The surface we are covering lies on an aspartokinase from unclassified Acidobacteriota. It is mostly the face of one helix, where leucine, alanine and two aromatic rings sit among charged side chains, with a loop at one edge.

Here is the target: MRSGPMSSDQAQESVVEERGLAPAGRGPGPGSRAAALHPQSGAVGAQAELAGVLSGQLPLFVYKFGGSSLAGADRILHAAALVRDARRQARLAVVVSAMRGVTDRLLSIAQSLVEGAFGLARAEAEFLLYLHNDALRELHLNSDEHAQVKRDLQSLGRDLLQDLPLQGKRKVDAALFDRLASFGERFSARLFAAALAKLGVPASRVVSSDFLLTSDEFRNAKPDIAQSKRNGREVLRPLLEAGIVPVVTGFIGAARDGRITTLGRNSSDYSGAIVAHVLDANELVIWTDVDGVYTANPGAAPDARLLSDVTYAQAYALAASGAKVLHAEVLPLAAKTRLVVWVRNTFKPHARGTRIGPERAAWSEAVAEGAA

And our starting minibinder: MSREILEKIMIRFLMGEFGLKDEDEVKRFVRRNKRKVLKALKEFVRHFSGRYDIGQEDYDEAVEAVLRL

Predicted structure:
């Protein structure tokens, strides 16, 4: 019924230079190539000025990257290049998962603390720090940028290690589980922002606990969507208005008392949908390691077929039949807000993937079959 | 992963395992408690083996280096 996050472990390439750029193989484009042409439209009456501004404004997309898209420097740079290329057609905000496997290892740290295995907990934290420092080294940043990112990762690493008792009297509760688990996205968002900067894209990391209010049900917190929208507009819109790509941590929120929460396992897609709602984005693209949504799970049904277009009603029916569609909380929010959701393969950037959205013209399915 | 990084991680493991506050305490503890340290390091290797693309020879060399502190 509910779709899980999608991720892939494939290295892939093929980014197009931003300036002097050929179009990426992105799907059909509202908002093509108009941004530089709309600084001035005020010579006509107020209604014509408003229409000109609205028609010239680039659409806003949210790109959410799963952990397989972020597994190491080459994949992080590939994903960042997708953002760079899409900026010719759209304004962008980004939501990141942790690097593949990192959330599981952070939860293993918490479990080791519960079991009194304090040495193993500390060792795992050190392995995780090495993995992120290794990814930083492989980004090949210039020396000033490298030093700044290294200091930021070291600061995060100190915070992580300070949460681990040496031999301890420290209470190990659900709130500590969430605080430990939150480091994954905090690490990856910093690396992703650095990758964007390397590609000439102004970017700023945003830790979503700064705006995403939740219940205090640690390990599975429930977002307050309305309040988070009000908070998130104040945090995110100024960045977008300044031409800066916000790089938002998925998974993470905060309780009323400021303690870090998480939205539960595999919830970064939901974070993507929440950010899209906060910003009134036109589209959410879930970048994953599968080609899109299938008629049934391909492992369970040999005749499963990739779908090009799915209505919200069809997505509900597929989820009810056990097909992998989206995280359980994404579809209700997307349907309510009429958010178009794409499921695309990060490692096949020219493949269209699956569109989930409002019903399109009746010919769309028949034309797609004939045109192919 | 270099052997030196793995040795550092093992030292940090021993700090957490035995409540030791710095590397000097680790050195003294290792010298006085070789059997306990070896047992703990064998559990470390068993726990992390297969997780981080580290060969058994690298583990063995790092264990020997730590025992010689």
């Amino acid at each position: 019924m509910r779709s899980g996050p999608m991720s892939s472990d494939q290295a892939q390439e093929s980014v197009v230079e931003e300036r002097g750029l050929a179009p990426a193989g992105r799907g059909p484009g509202p908002g093509s190539r108009a941004a530089a042409l709309h600084p001035q439209s005020g010579a006509v009456g107020a209604q014509a000025e408003l229409a000109g501004v609205l028609s010239g404004q680039l659409p806003l997309f949210v790109y959410k990257f799963g952990g397989s898209s972020l597994a190491g420097a080459d994949r992080i740079l590939h994903a960042a290049a997708l953002v760079r290329d899409a900026r010719r057609q759209a304004r962008l905000a980004v939501v990141v998962s942790a690097m593949r496997g990192v959330t599981d290892r952070l939860l293993s740290i918490a479990q080791s603390l519960v079991e009194g295995a304090f040495g193993l907990a500390r060792a795992e934290a050190e392995f995780l720090l090495y993995l992120h420092n290794d990814a930083l080294r492989e980004l090949h940043l210039n020396s000033d940028e490298h030093a700044q990112v290294k200091r930021d990762l070291q600061s995060l690493g100190r915070d992580l290690l300070q949460d681990l008792p040496l031999q301890g009297k420290r209470k190990v509760d659900a709130a500590l589980f969430d605080r430990l688990a939150s480091f994954g996205e905090r690490f990856s968002a910093r690396l992703f922002a650095a990758a964007l900067a390397k590609l000439g894209v102004p970017a700023s990391r945003v830790v979503s606990s700064d705006f995403l209010l939740t219940s205090d049900e640690f390990r599975n917190a429930k977002p307050d969507i309305a309040q988070s929208k009000r908070n998130g507009r104040e945090v995110l819109r100024p960045l977008l208005e300044a031409g800066i790509v916000p790089v938002v941590t998925g998974f993470i929120g905060a309780a009323r008392d400021g303690r870090i929460t998480t939205l539960g396992r595999n919830s970064s897609d939901y974070s993507g949908a929440i950010v899209a709602h906060v910003l009134d984005a036109n589209e959410l693209v879930i970048w994953t390691d599968v080609d899109g949504v299938y008629t049934a799970n391909p492992g369970a049904a040999p005749d499963a077929r990739l779908l090009s277009d799915v209505t919200y009603a069809q997505a509900y029916a597929l989820a009810a039949s056990g097909a992998k569609v989206l995280h359980a909380e994404v579809l209700p929010l997307a349907a309510k807000t009429r958010l178009v959701v794409w499921v695309r393969n990060t490692f096949k950037p020219h493949a269209r993937g699956t569109r989930i959205g409002p019903e399109r013209a009746a010919w769309s399915e028949a034309v797609a079959e004939g045109a192919a | 992963m270099s052997r030196e990084i793995l040795e550092k991680i093992m030292i940090r493991f021993l700090m957490g395992e035995f409540g030791l506050k710095d590397e000097d305490e680790v050195k003294r503890f290792v010298r006085r408690n070789k059997r306990k340290v070896l047992k703990a390091l064998k559990e470390f290797v068993r726990h992390f083996s297969g997780r981080y693309d580290i060969g058994q020879e690298d583990y063995d060399e790092a264990v020997e280096a730590v025992l010689r502190l």

The binder has 69 residues, so any higher residue number belongs to the target. All structures and binding effects are computed, not measured, and may be mistaken.

We begin with arginine 12 to alanine, lysine 21 to proline and leucine 38 to lysine. Only Arg12, in helix 1, steadily touches the target, lying against Arg122 and forming a salt bridge with Glu126. When these mutations are introduced, the predicted complex is tighter, and this becomes the current lead. Ala12 still touches Glu126. Removing a positive charge beside Arg122 may help, though the other mutations could contribute.

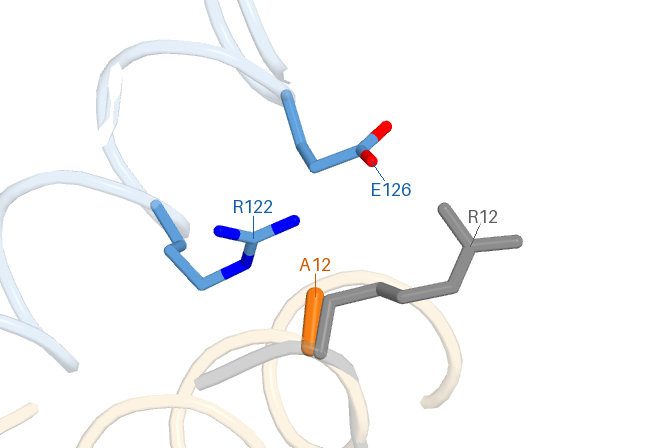
Arginine 12 to alanine, with the old side chain gray, the new one orange, and the target's Arg122 and Glu126 blue. The close-ups each come from a single predicted structure, whose polar contacts are dashed; a bond that most other predictions lack is treated as absent in the text.

Next come isoleucine 9 to valine, glutamate 17 to aspartate and arginine 51 to aspartate. In helix 1, Ile9 rests on Ala123, Glu126 and Phe127, while Glu17 grazes the site's edge. Arg51, in helix 3, pairs with Glu124 beside Arg105. Should the binder carry these, its affinity is expected to fall sharply. Val9 keeps the same partners, but Asp51 puts negative charge near Glu124, a likely source of repulsion.

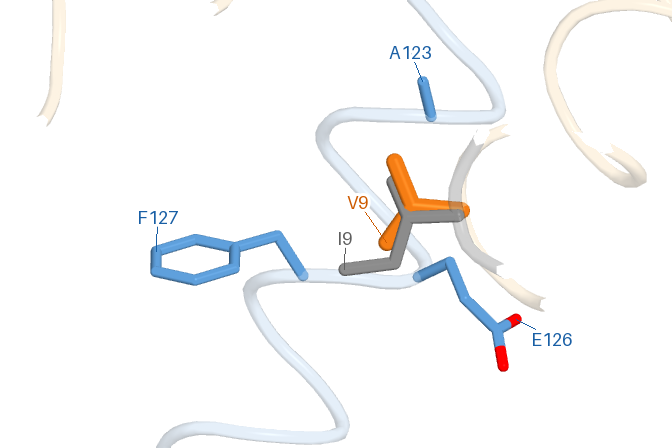
Isoleucine 9 to valine, beside the target's Ala123, Glu126 and Phe127.

Back on the current lead, we change phenylalanine 13 to tyrosine, glutamate 17 to leucine, phenylalanine 18 to proline and phenylalanine 48 to histidine. Phe13 covers Gly119, Leu120 and Ala123; Phe48, in helix 3, spans Leu120, Ala123, Glu124 and Phe127. The other two brush Gln167. The predicted outcome for binding is a steep decline. Tyr13 loses Ala123, and His48 keeps only Leu120. Lost hydrophobic packing probably matters, and proline may disturb helix 1.

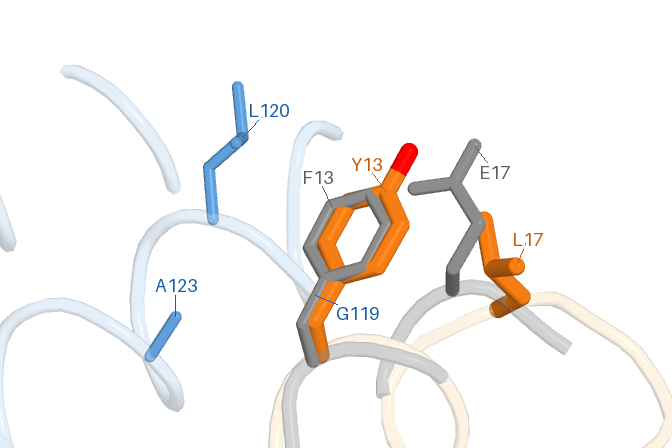
Phenylalanine 13 to tyrosine and glutamate 17 to leucine, with the target's Gly119, Leu120 and Ala123.

Now take isoleucine 9 to threonine, phenylalanine 48 to tryptophan and tyrosine 52 to phenylalanine. All three originals touch Phe127, and Tyr52, in a loop, hydrogen-bonds to Glu124. With these mutations, the binder's modelled hold loosens. Thr9 reaches only Ala123, Trp48 loses Leu120, and Phe52 lacks the bonding hydroxyl. Any of these losses could be responsible.

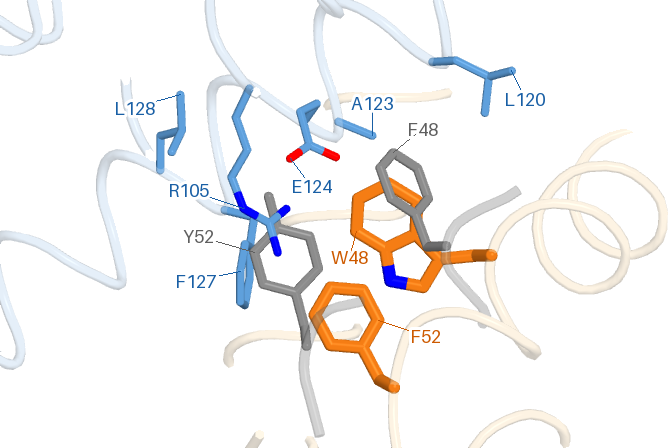
Phenylalanine 48 to tryptophan and tyrosine 52 to phenylalanine, around the target's Leu120, Ala123, Glu124 and Phe127.

Here we examine isoleucine 9 to leucine, phenylalanine 13 to asparagine and phenylalanine 44 to leucine. All three originals meet Ala123, and Ile9 and Phe44 also meet Phe127. Predicted binding is diminished. Leu9 loses Ala123, Leu44 loses Phe127, and Asn13 keeps only Gly119, hydrogen-bonding to its backbone. One new bond apparently cannot repay so much nonpolar contact.

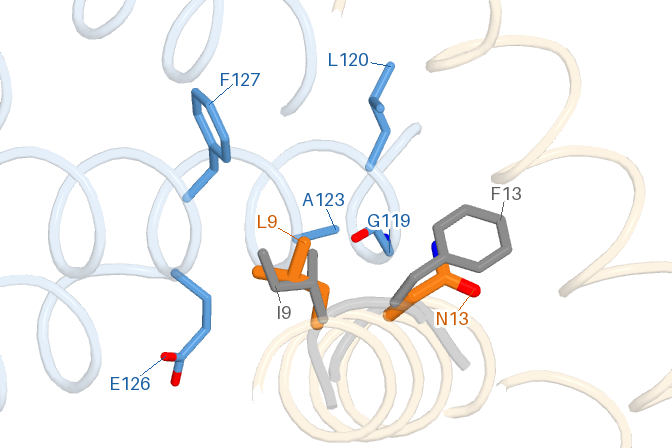
Isoleucine 9 to leucine and phenylalanine 13 to asparagine, along the target's Gly119, Leu120, Ala123, Glu126 and Phe127.

The next round brings histidine 47 to asparagine, tyrosine 52 to aspartate and isoleucine 54 to leucine. His47 leans on Leu120, Tyr52 engages Glu124 and Phe127, and Ile54 touches Phe127. When these are introduced, the computed complex is about as tight as before, so the current lead stays. None of the new residues makes steady contact, but Arg51 settles against Glu124 and Phe127, perhaps compensating.

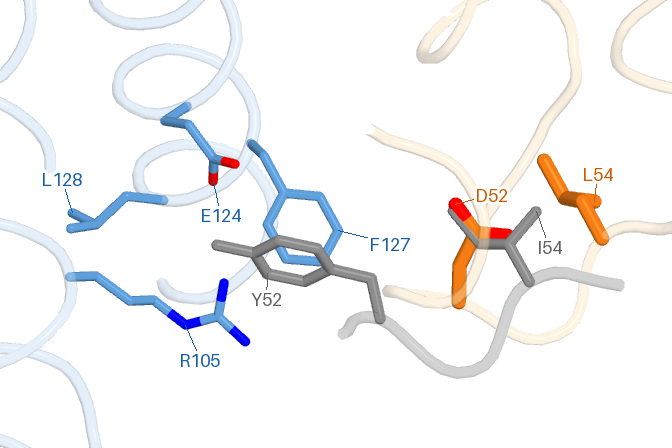
Tyrosine 52 to aspartate and isoleucine 54 to leucine, near the target's Arg105, Glu124 and Phe127.

Consider phenylalanine 13 to leucine, glycine 16 to histidine, glycine 19 to arginine and arginine 51 to asparagine. Phe13 covers the Leu120 patch and Arg51 pairs with Glu124. Gly16 skims Phe118, Gly119, Arg122, Leu166 and Gln167, while Gly19 just reaches Gln167. Should the binder carry all four, its predicted affinity will drop steeply. No reliable bound arrangement emerges, so contacts cannot explain this. Crowding at position 16 is one guess.

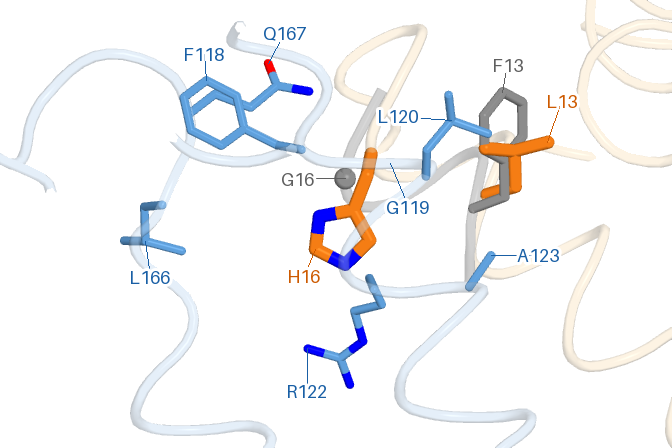
Glycine 16 to histidine and phenylalanine 13 to leucine, among the target's Phe118, Gly119, Leu120, Arg122 and Gln167.

We then change isoleucine 9 to methionine, glutamate 17 to lysine and tyrosine 52 to alanine. Recall that Ile9 sits on Ala123, Glu126 and Phe127, Glu17 grazes Gln167, and Tyr52 bonds to Glu124. The computed outcome for binding is a decline. Lys17 gains a backbone hydrogen bond to Gln167, but Met9 loses Ala123 and Ala52 loses Glu124. Isoleucine's branched shape may fit better than a flexible chain.

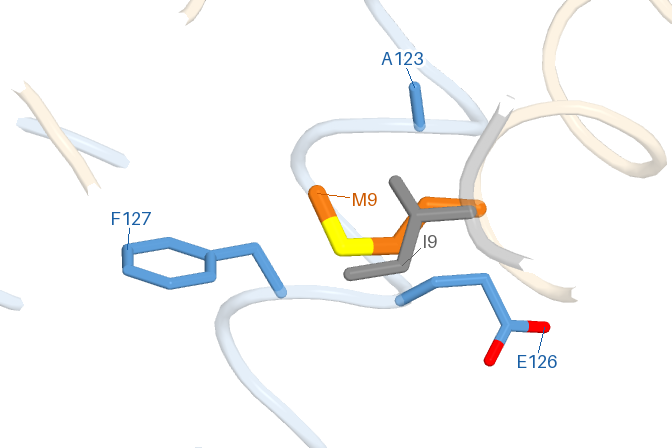
Isoleucine 9 to methionine, facing the target's Ala123, Glu126 and Phe127.

Now for phenylalanine 18 to arginine, glycine 19 to asparagine and arginine 51 to glutamine. The first two originals brush Gln167; Arg51 sits by both negative Glu124 and positive Arg105. With these, the predicted hold is essentially unchanged, and we keep the current lead. Asn19 hydrogen-bonds to Gln167, and Gln51 to Arg105. New bonds and relieved repulsion may offset the lost salt bridge.

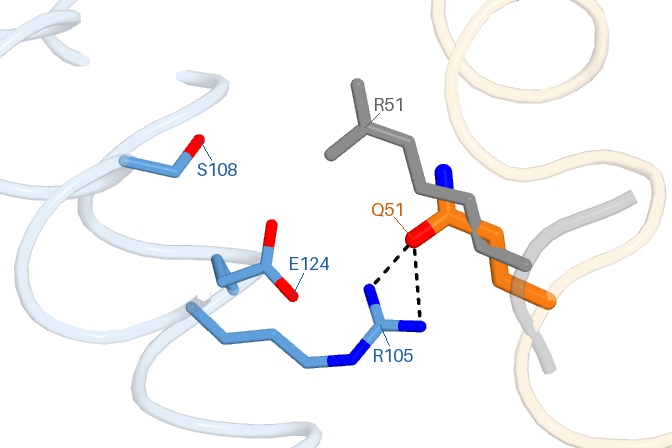
Arginine 51 to glutamine, with the target's Arg105, Ser108 and Glu124.

Here we examine leucine 6 to valine, glutamate 43 to arginine and arginine 51 to leucine. Leu6 touches Phe127, Glu43 grazes Leu120, and Arg51 bridges to Glu124. Modelled binding is largely unaffected, and nothing carries forward. Val6 and Arg43 make no steady contact, and Leu51 scarcely reaches Arg105. The salt bridge seems dispensable, perhaps because a repulsion leaves with it.

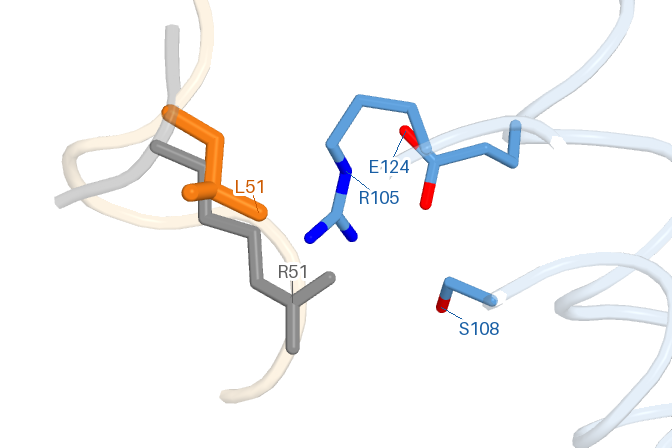
Arginine 51 to leucine, near the target's Arg105, Ser108 and Glu124.

This round combines isoleucine 5 to threonine, phenylalanine 44 to leucine, histidine 47 to isoleucine and glycine 55 to proline. Ile5 touches Tyr130, Phe44 meets Ala123 and Phe127, His47 meets Leu120, and Gly55 has no steady partner. When these are introduced, the predicted complex is tighter, and the variant becomes the current lead. Thr5 keeps Tyr130, Leu44 keeps Ala123, and Tyr52 gains a hydrogen bond to Arg105. Ile47 may be a better nonpolar partner for Leu120, and proline may stiffen its loop, but we cannot separate their effects.

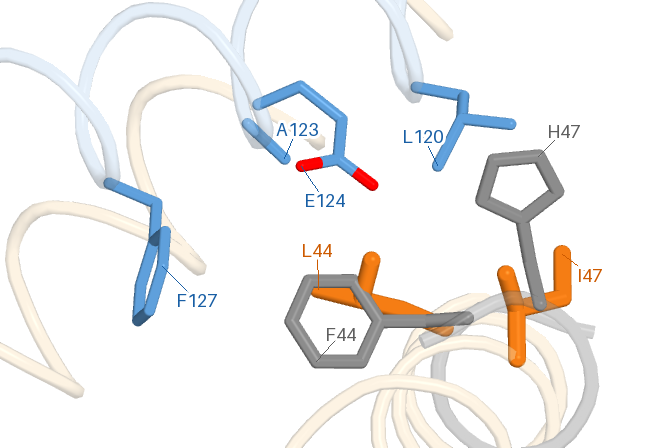
Phenylalanine 44 to leucine and histidine 47 to isoleucine, with the target's Leu120, Ala123, Glu124 and Phe127.

On that background come alanine 12 to glycine, proline 21 to glutamine and tyrosine 52 to arginine. Ala12 now rests on Arg122 and Glu126, Pro21 brushes Leu166, and Tyr52 bonds to Arg105 and Glu124. Should the binder carry these, its affinity is expected to fall. Gly12 makes only glancing contact, and Arg52 forms a salt bridge with Glu124 but sits near Arg105. Repulsion there, or a floppier helix 1, could be the cost.

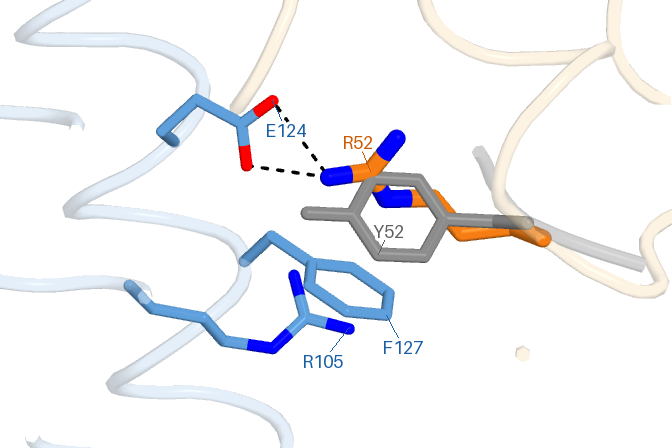
Tyrosine 52 to arginine, beside the target's Arg105, Glu124 and Phe127.

Returning to the current lead, we change methionine 1 to glycine, lysine 8 to arginine, glycine 16 to alanine and phenylalanine 48 to valine. Met1 lies on Phe127 and Tyr130, Lys8 grazes Glu126, Gly16 skims the Gly119 region, and Phe48 covers Ala123, Glu124 and Phe127. The predicted outcome for binding is a large decline. Ala16 gains contact with Arg122 and Gln167, but Gly1 lets go, Val48 keeps only Phe127, and Tyr52 loses its hydrogen bonds. Shrinking two large hydrophobic residues probably undermines the interface.

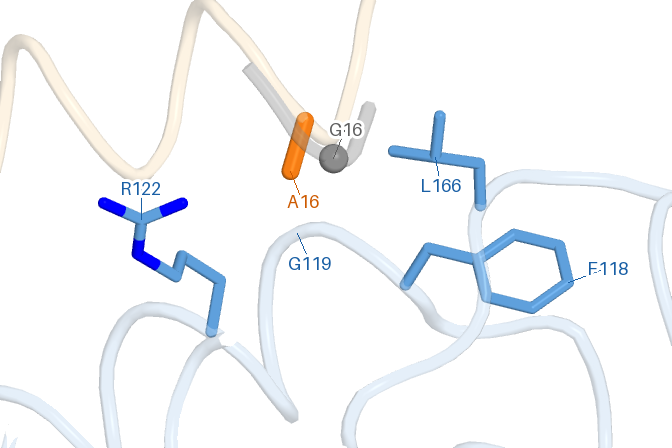
Glycine 16 to alanine, among the target's Phe118, Gly119, Arg122 and Leu166.

Here we examine isoleucine 9 to aspartate, methionine 15 to tryptophan, glycine 16 to asparagine and arginine 51 to methionine. Ile9 contacts Ala123, Glu126 and Phe127, Met15 and Gly16 brush Arg122 and Leu166, and Arg51 pairs with Glu124. Computed binding is greatly diminished. The binder cannot be placed reliably, leaving no contacts to interpret, though burying aspartate beside Glu126 is plausibly costly.

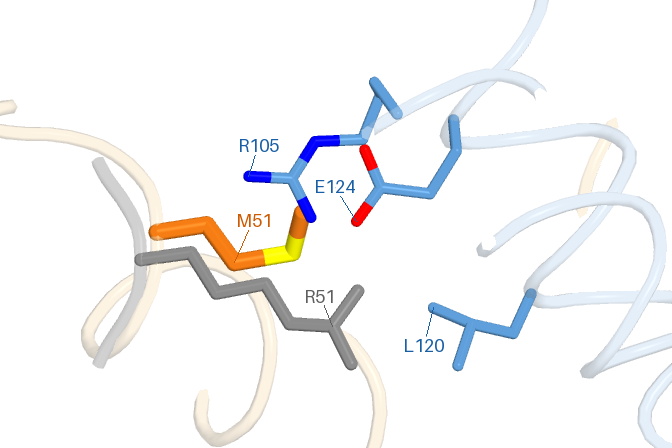
Arginine 51 to methionine, laid onto the earlier design's pose, with the target's Arg105, Leu120 and Glu124.

The best design, then, combines the mutations of rounds one and eleven, and is predicted to bind far better than the start, with a confidently modelled interface.

Its sequence is: MSRETLEKIMIAFLMGEFGLPDEDEVKRFVRRNKRKVKKALKELVRIFSGRYDIPQEDYDEAVEAVLRL

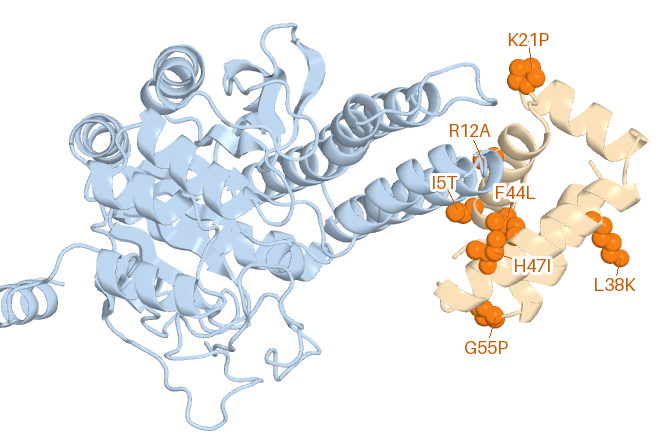
The whole final complex, target pale blue and binder pale orange, with side chains that differ from the start as orange spheres.

So what does this target want? Since mutations always come in groups, each preference is an inference. The predictions favor a hydrophobic core of Ile9, Phe13 and Phe48 over the target's Gly119, Leu120, Ala123 and Phe127; every round that alters one of them fares worse. Around it, they favor Met1 against the aromatic rings, a small alanine at 12, aliphatic residues at 44 and 47, and Tyr52 bonding to Arg105 and Glu124, although one variant loses that tyrosine without evident cost. Position 51 tolerates arginine, glutamine or leucine. They argue against shrinking the core or making it polar, replacing Gly16, and adding like charges at close range, such as aspartate at 9 or 51, or arginine at 52.